Minibinder design against dolichol-phosphate mannosyltransferase/apolipoprotein N-acyltransferase

The binder covers a largely hydrophobic surface formed by two helical stretches of the target, with a few basic residues along its edge. The target is dolichol-phosphate mannosyltransferase/apolipoprotein N-acyltransferase from Gammaproteobacteria, possibly just one domain of it. All structures and binding effects here are inferred by computation, not observed in experiments.

Target sequence: MKTLVFFATYNEAGNVQSMIDRIAESTPHADILVVDDNSKDGTLDILESLTRPNLKVVVRPGKLGLGTAHLLAWKYAIHHGYDILVTMDGDHSHDPADIPHLINRLNDNTDLVIGSRYAKGGQCDYTGYRLRVSQAANLASRLLLGIKLSEFTTSFRAFRVNRLNAIDFDALVVGGYSFFLTVIVQAHRHGLRVAEHPIHFHERNAGVSKIPPLEIFRGMANLVRLACVTHLTRVSDAFDNSPLDCEQCSGDSSLMRIRSRTAGKHAKDEICLHCGDAKHGITAQ

Starting binder, a 65-residue design with three helices: MTEEERLRRELRDFVLYLFTETRNGRLDEEDYEEFKEFLDKSDLPVLIIFVLVFAIFYAVYRRLR

Predicted structure:
């Protein structure tokens, strides 16, 4: 099974080398994709110094949002013929030793495995306010969406790559935590079989800042919107995930465009997941 | 019992009511009991957040149903 492990970086100079080493140790047969959003803290110098045949580094011109980095990884995995894609955080919050366990849960009956902090046997090192907010968000997601999972918002996931095109990529161009939740909603609605594997989530630095109240409100609004969509609309099979060329990019990256569902009454914008080049798409009659 | 404890109980009961109403007769008993246990251990800010989320969803659900 040809396997890709992906994580995104922005100013992770203290973590990136050791994350790559730990992934290579736990999953020595996998290729590693790192998408860096133009780090300024020495991360890129470290990545450039690494000479690994199974390491691919993609540098974007700036922060284009975590969801677009994940979609880039999806399209990369499809384009290069991978069988398995594992996504994760690059700051040691997710333990690379869990990667083989997520992969082993992918079988003929499972299309997506979620590393779950809150499934039985899982553990989350958040404390206090941050833990309560995270627990509340995941429970509310389960209850409002009617999807029997314990974890909706973590990035630590393993996918059967040949099932990714069953999801409408245009519906996934969203910001922040909405991407991870939307992926599960789309997977569920399109009949992907989803399983959880308990993980221990590690907090790298004690005293992580409280989530700003505006971010909580935004998260609540997005959850209600997704719940309404899930319960009140039918899933659409009329979508097109075909690659789109980018005139600004060359080689493999030229296939990384996607239609954006940004604000616009009469047209969908196009965006390159690699360079961020944006065009207003005009729908042919 | 303090006014805060009374308010917490009232908010908890209201959230559970809203949850039950959005199930349209398809209430999962395991989900209900887990939710009740979570709410019983929740402080006032968490309960307020759940009231807002479930009340907004219930209002939209009723309008679009």
């Amino acid at each position: 099974m040809k396997t890709l492990v992906f994580f995104a970086t922005y100013n992770e100079a203290g973590n990136v080398q050791s994350m790559i080493d730990r992934i290579a140790e736990s999953t020595p047969h996998a290729d590693i994709l790192v998408v860096d959003d133009n780090s300024k803290d020495g991360t890129l110098d470290i990545l450039e110094s690494l000479t690994r045949p199974n390491l691919k580094v993609v540098v974007r011109p700036g922060k284009l949002g975590l969801g677009t980095a994940h979609l880039l990884a999806w399209k990369y995995a499809i384009h290069h013929g991978y069988d398995i894609l594992v996504t994760m955080d690059g700051d040691h919050s997710h333990d690379p030793a869990d990667i083989p366990h997520l992969i082993n849960r992918l079988n003929d009956n499972t299309d997506l495995v979620i590393g779950s902090r809150y499934a039985k046997g899982g553990q989350c090192d958040y404390t206090g306010y941050r833990l309560r907010v995270s627990q509340a968000a995941n429970l509310a997601s389960r209850l409002l969406l009617g999807i029997k999972l314990s974890e909706f918002t973590t990035s630590f996931r393993a996918f059967r790559v040949n099932r990714l095109n069953a999801i409408d990529f245009d519906a996934l161009v969203v910001g922040g935590y909405s991407f991870f939740l939307t992926v599960i909603v789309q997977a569920h609605r399109h009949g992907l079989r989803v399983a959880e594997h308990p993980i221990h989530f590690h907090e790298r630095n004690a005293g992580v800042s409280k989530i700003p109240p505006l971010e909580i409100f935004r998260g609540m609004a997005n959850l209600v919107r997704l719940a309404c969509v899930t319960h009140l609309t039918r899933v659409s099979d009329a979508f097109d995930n075909s690659p789109l060329d980018c005139e600004q990019c060359s080689g493999d990256s030229s296939l990384m465009r996607i239609r954006s569902r940004t604000a616009g009454k009469h047209a969908k914008d196009e965006i390159c997941l690699h360079c961020g080049d944006a065009k207003h798409g005009i729908t042919a009659q | 019992m303090t006014e805060e404890e009374r308010l917490r109980r009232e908010l908890r009961d209201f959230v559970l009511y809203l949850f039950t109403e959005t199930r349209n007769g398809r209430l999962d008993e395991e989900d209900y009991e887990e939710f009740k246990e979570f709410l019983d251990k929740s402080d006032l800010p968490v309960l307020i957040i759940f009231v807002l989320v479930f009340a907004i969803f219930y209002a939209v659900y009723r309008r679009l149903r």

Residues numbered up to 65 are the binder's, and all higher numbers are the target's. Each step is made on the baseline, meaning the best design so far, and compared with it.

Step 1. With p.Phe38Glu and p.Lys41Ser, the binder is predicted to bind far worse, and no reliable complex emerges. Phe38, in helix 2, rests against target Ala136 and Leu139, while Lys41 only grazes Arg132. Putting a carboxylate on that nonpolar patch is the likelier problem, although the changes are not separated. Both are dropped.

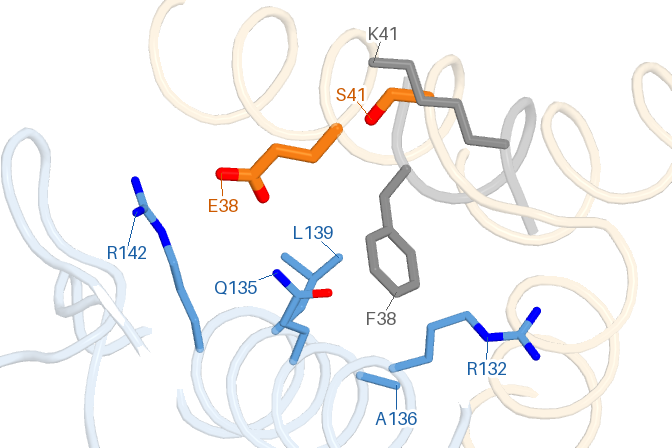
Changes p.Phe38Glu and p.Lys41Ser near target Arg132, Ala136 and Leu139, with old side chains gray, new ones orange and target residues blue. Throughout, dashed lines are the polar contacts of just the one model drawn; the description keeps to bonds found in a majority of the models.

Step 2. The change p.Val46Ala is predicted to be harmless, but no help. Neither side chain at this helix 3 position keeps a steady hold on the target, so there seems little to lose, even though nearby Phe50 slips off Ala140. The baseline keeps Val46.

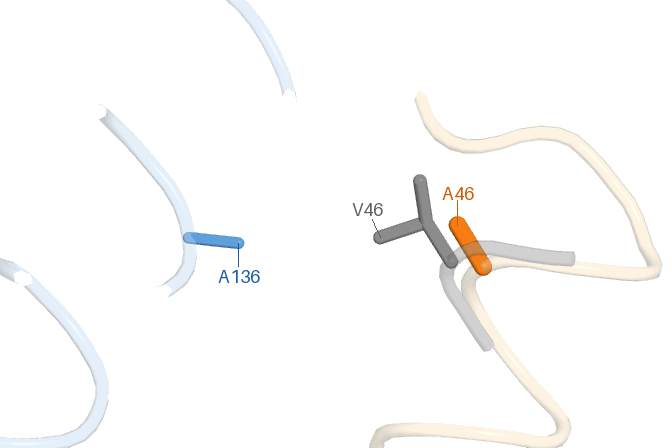
Change p.Val46Ala beside target Ala136.

Step 3. Together, p.Phe19Met and p.Phe54Lys are predicted to be very harmful, leaving the binder without a dependable placement. Phe19 in helix 1 and Phe54 in helix 3 converge on target Leu143, and Phe54 also covers Leu144. Burying a lysine against leucines is probably costly, though Met19 may share the blame. Neither is kept.

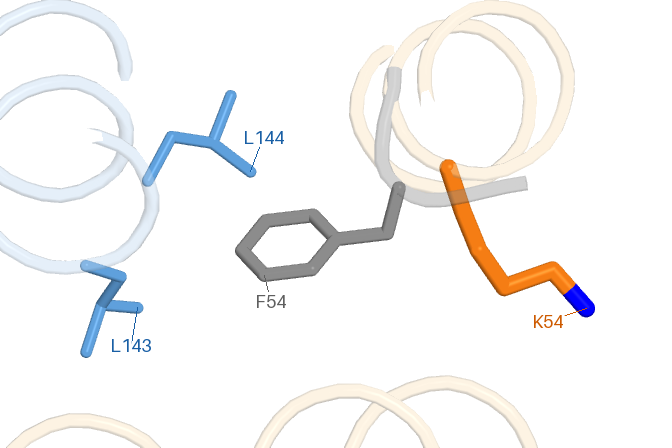
Change p.Phe54Lys with target Leu143 and Leu144.

Step 4. After p.Arg23Phe, the design is predicted to bind better. In helix 1, Arg23 hydrogen-bonds to the backbone of target Leu143. Phe23 instead lies against Leu144 and His231, bridging the target's two helical stretches, and binder Tyr61 also gains contact with His231. Covering this surface with a ring appears to be worth more than the hydrogen bond. This becomes the baseline.

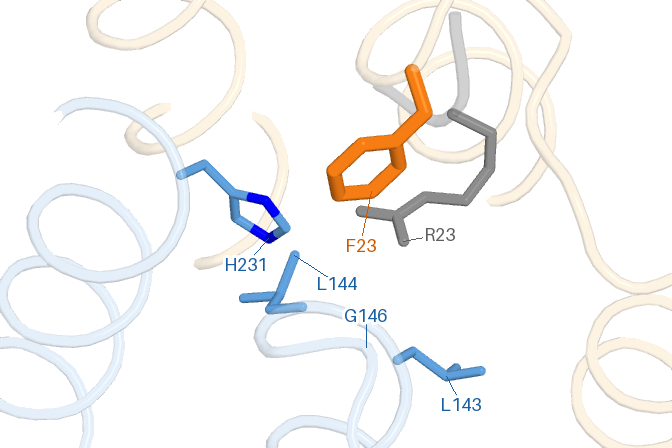
Change p.Arg23Phe among target Leu143, Leu144 and His231.

Step 5. On its own, p.Phe38Leu is predicted to be very harmful. Phe38 spans target Gln135, Ala136 and Leu139, whereas the leucine variant yields no trustworthy complex. Since leucine is also hydrophobic, the site seems to need the size or flat shape of the ring. Phe38 stays.

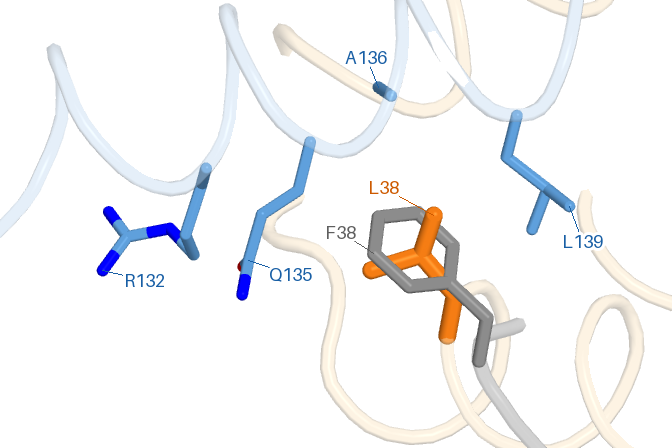
Change p.Phe38Leu facing target Gln135, Ala136 and Leu139.

Step 6. Combining p.Phe23Tyr and p.Arg65Thr gives a design predicted to bind worse. Tyr23 replaces the nonpolar contacts of Phe23 with hydrogen bonds to target His231 and the backbone of Leu143 and Leu144. At the C-terminus, Thr65 has less contact with Leu232 than Arg65 does, and Phe57 loses Val224. The new hydrogen bonds may not repay the cost of taking a hydroxyl out of water. The baseline stands.

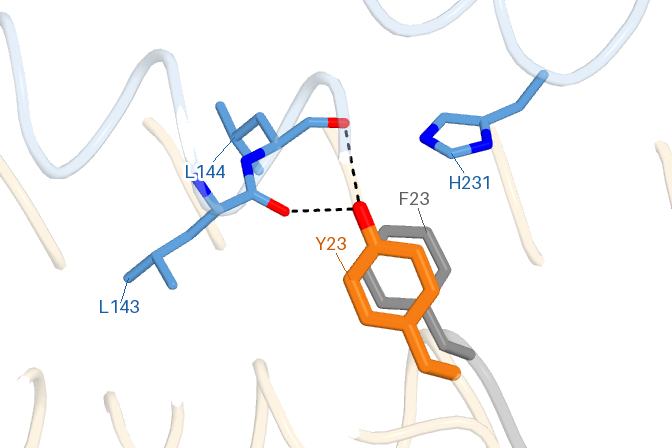
Change p.Phe23Tyr with target Leu143, Leu144 and His231.

Step 7. The pair p.Phe19Tyr and p.Glu34Met is predicted to be very helpful. Tyr19 sits on target Leu143 just as Phe19 does. In helix 2, Met34 gives up the salt bridge of Glu34 to Arg142 and settles against both Leu139 and Arg142. Extending the hydrophobic contact is a plausible explanation, but neither change is tested alone. Both enter the baseline.

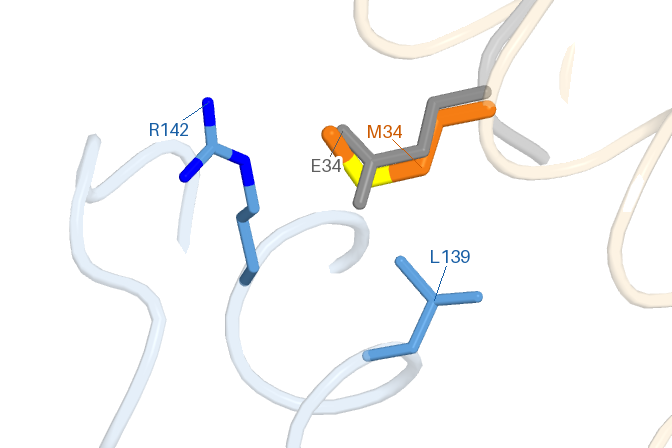
Change p.Glu34Met next to target Leu139 and Arg142.

Step 8. A binder carrying p.Phe38Met, p.Phe57Ile and p.Arg65Gln is predicted to bind far worse and cannot be placed with confidence. It lacks both the ring over target Leu139 and that of Phe57, which reaches from helix 3 to Leu144, Val224, Ala227 and Cys228. Arg65 only brushes Leu232 in this baseline, so the missing rings are the stronger suspects. All three changes are discarded.

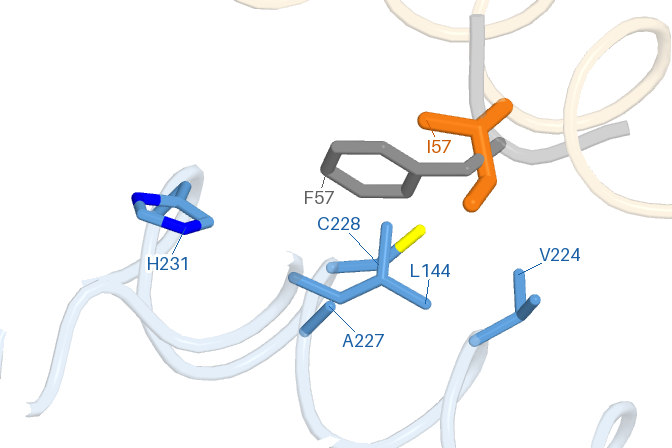
Change p.Phe57Ile amid target Leu144, Val224, Ala227 and Cys228.

Step 9. Introducing p.Asp28Trp, p.Phe57Trp and p.Arg65Phe is predicted to be very harmful. Loop residue 28 still touches target Lys148 but forms no salt bridge, and Asp31 loses its bridge to that lysine too. Trp57 exchanges Val224 for His231, while Ile49 leaves Met220 and Val60 leaves Cys228, suggesting that the larger ring displaces helix 3. New contacts from Phe65 to Leu232 and Val46 to Arg132 apparently fail to compensate. The baseline is unchanged.

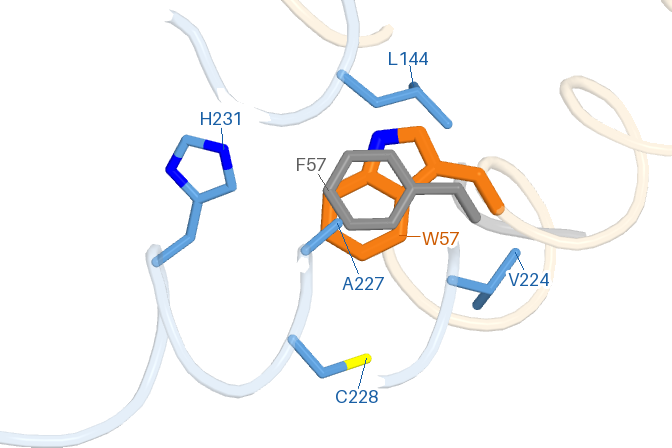
Change p.Phe57Trp with target Leu144, Val224, Ala227, Cys228 and His231.

Step 10. With p.Pro45Glu, p.Val46Ile and p.Phe50Leu, all early in helix 3, the design is predicted to bind better. Glu45 meets target Tyr129, where Pro45 has no lasting contact. Val46 only skims Ala136, but the longer Ile46 reaches Tyr129, Arg132 and Val133. Leu50 keeps Ala136 and cedes Ala140 to Phe54, while Ile49 loses Met220. The group probably helps by engaging this end of the target helix, and all three are carried forward.

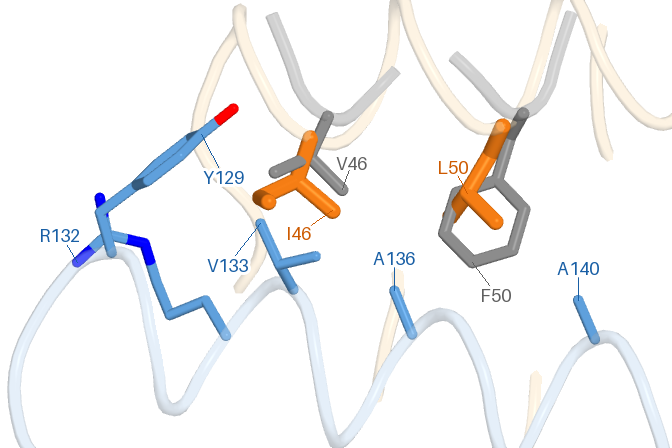
Changes p.Val46Ile and p.Phe50Leu along target Tyr129, Arg132, Val133, Ala136 and Ala140.

Step 11. The changes p.Asp31Glu and p.Ile46Leu are predicted to be harmful. Asp31, in helix 2, forms salt bridges with target Arg142 and Lys148. The longer Glu31 retains only the bridge to Arg142, and Glu30 also lets go of Lys148. Leu46 shifts from Tyr129 to Ala136. Phe38 gains contact with Arg132 and Glu45 a hydrogen bond to Tyr129, but the losses seem to weigh more. Both changes are dropped.

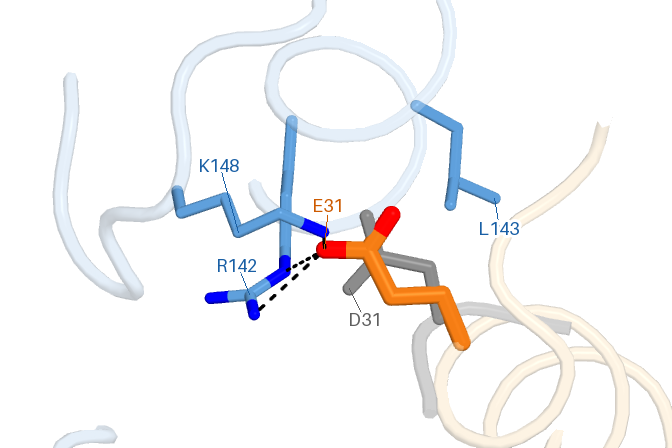
Change p.Asp31Glu near target Arg142, Leu143 and Lys148.

Step 12. With p.Phe57Met alone, the binder is predicted to bind worse. Met57 keeps target Leu144, Ala227 and Cys228 but misses Val224. Elsewhere, Leu50 loses Ala136 and Tyr61 loses His231. A flexible chain presumably fills this site less well than a rigid phenyl ring, so Phe57 remains.

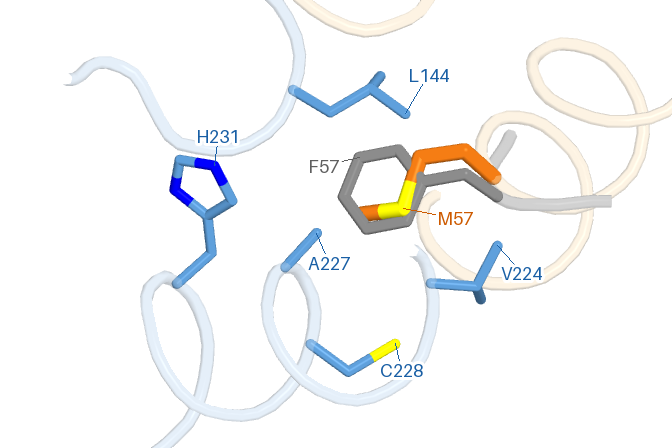
Change p.Phe57Met among target Leu144, Val224, Ala227 and Cys228.

Step 13. Pairing p.Phe23Asp with p.Asp43Glu is predicted to be very harmful. The short, charged Asp23 makes no stable contact where Phe23 covers target Leu144 and His231. Glu43, in a loop, turns a glancing contact with Arg132 into a salt bridge, but Glu30 loses Lys148 and Met34 loses Arg142. A peripheral ion pair seems a poor exchange for the ring. Neither change is kept.

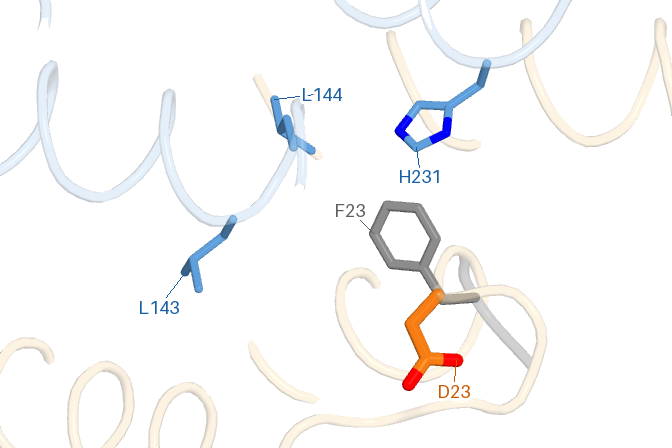
Change p.Phe23Asp with target Leu143, Leu144 and His231.

Step 14. Under p.Phe38Val, p.Phe57Tyr and p.Leu64Gln, the design is predicted to bind far worse. Val38 falls short of target Gln135, Tyr57 trades Val224 for His231, and Gln64 offers Leu232 a polar partner in place of leucine. Phe23, Glu30 and Leu50 also lose contacts, despite gains around Tyr129. Any of the three changes could contribute, and the baseline holds.

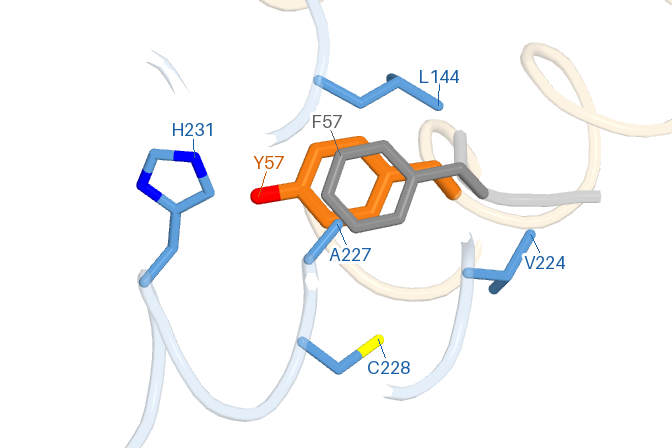
Change p.Phe57Tyr beside target Leu144, Val224, Cys228 and His231.

Step 15. The combination of p.Asp43Leu, p.Glu45Asp and p.Val60His is predicted to be harmful. Leu43 loses the faint contact with target Arg132, the shorter Asp45 scarcely reaches Tyr129, and the more polar His60 hardly meets Cys228, which Val60 rests against. Glu30 and Met34 lose contacts as in step 13. The cost may be spread over several positions, and all three changes are set aside.

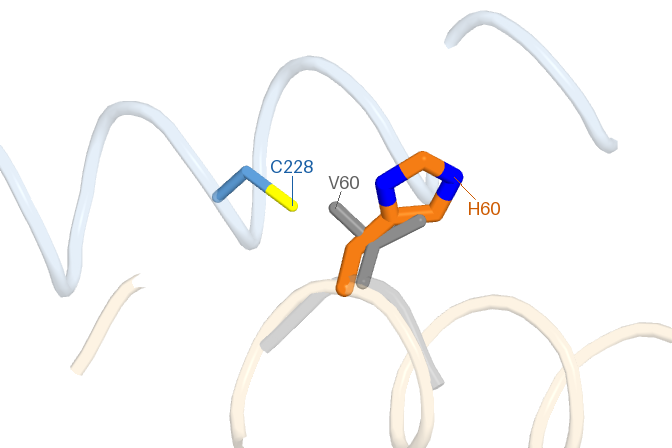
Change p.Val60His near target Cys228.

Step 16. Making p.Leu52Tyr is predicted to be harmless, with no clear gain. Either side chain at this helix 3 position only grazes target Met220, so the ring seems to add no useful coverage. Leu52 stays.

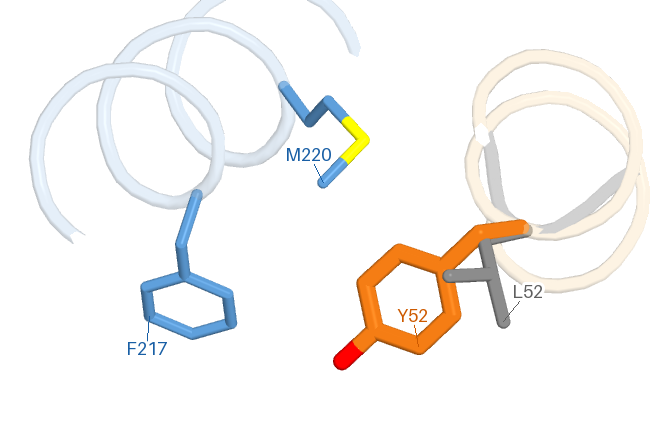
Change p.Leu52Tyr with target Phe217 and Met220.

Step 17. With p.Arg65Ser, the design is predicted to bind about as well as the baseline, which is retained. Both residues make only marginal contact with target Leu232. This tolerance hints that position 23 is the main source of the loss in step 6, though threonine itself is never tested alone.

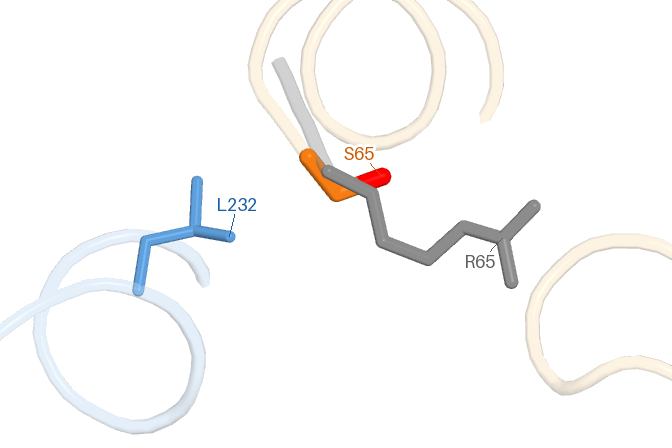
Change p.Arg65Ser next to target Leu232.

The best design overall comes from step 10 and carries p.Phe19Tyr, p.Arg23Phe, p.Glu34Met, p.Pro45Glu, p.Val46Ile and p.Phe50Leu. It is predicted to bind far better than the starting binder, with a confidently modelled interface.

Final sequence: MTEEERLRRELRDFVLYLYTETFNGRLDEEDYEMFKEFLDKSDLEILIILVLVFAIFYAVYRRLR

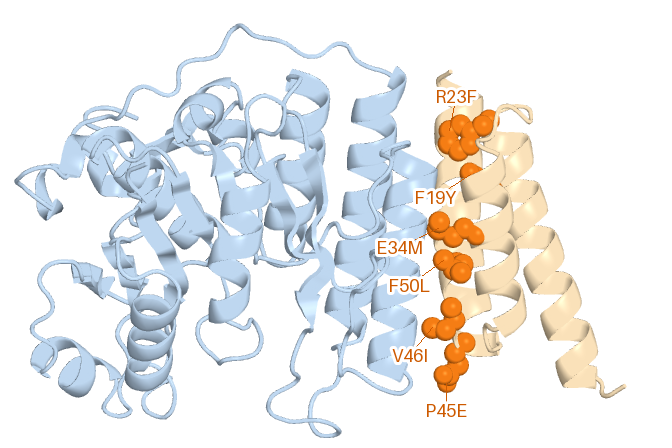
The whole final complex, with the target pale blue, the binder pale orange and side chains that differ from the start as orange spheres.

For this target, the predictions favor a broad hydrophobic face built around phenylalanines. Single changes support Phe23 over target Leu144 and His231, Phe38 over Gln135, Ala136 and Leu139, and Phe57 between Leu144 and the helix bearing Val224 and Cys228. Tyr19, Phe35 and Phe54 surround Leu143, while Val53, Ile56, Val60, Tyr61 and Leu64 follow the target from Met220 to Leu232. Grouped changes favor Met34 beside Leu139 and Arg142, and Glu45, Ile46 and Leu50 along the stretch from Tyr129 to Ala136.

Charge appears best placed at the rim, where Asp28, Glu30 and Asp31 pair with target Lys148, and Asp31 also with Arg142. Positions 52 and 65 tolerate the single changes tried. The predictions argue against putting charges on the hydrophobic face, replacing the phenylalanines at 23, 38 or 57 even with similar residues, and sacrificing nonpolar coverage for an extra hydrogen bond or salt bridge.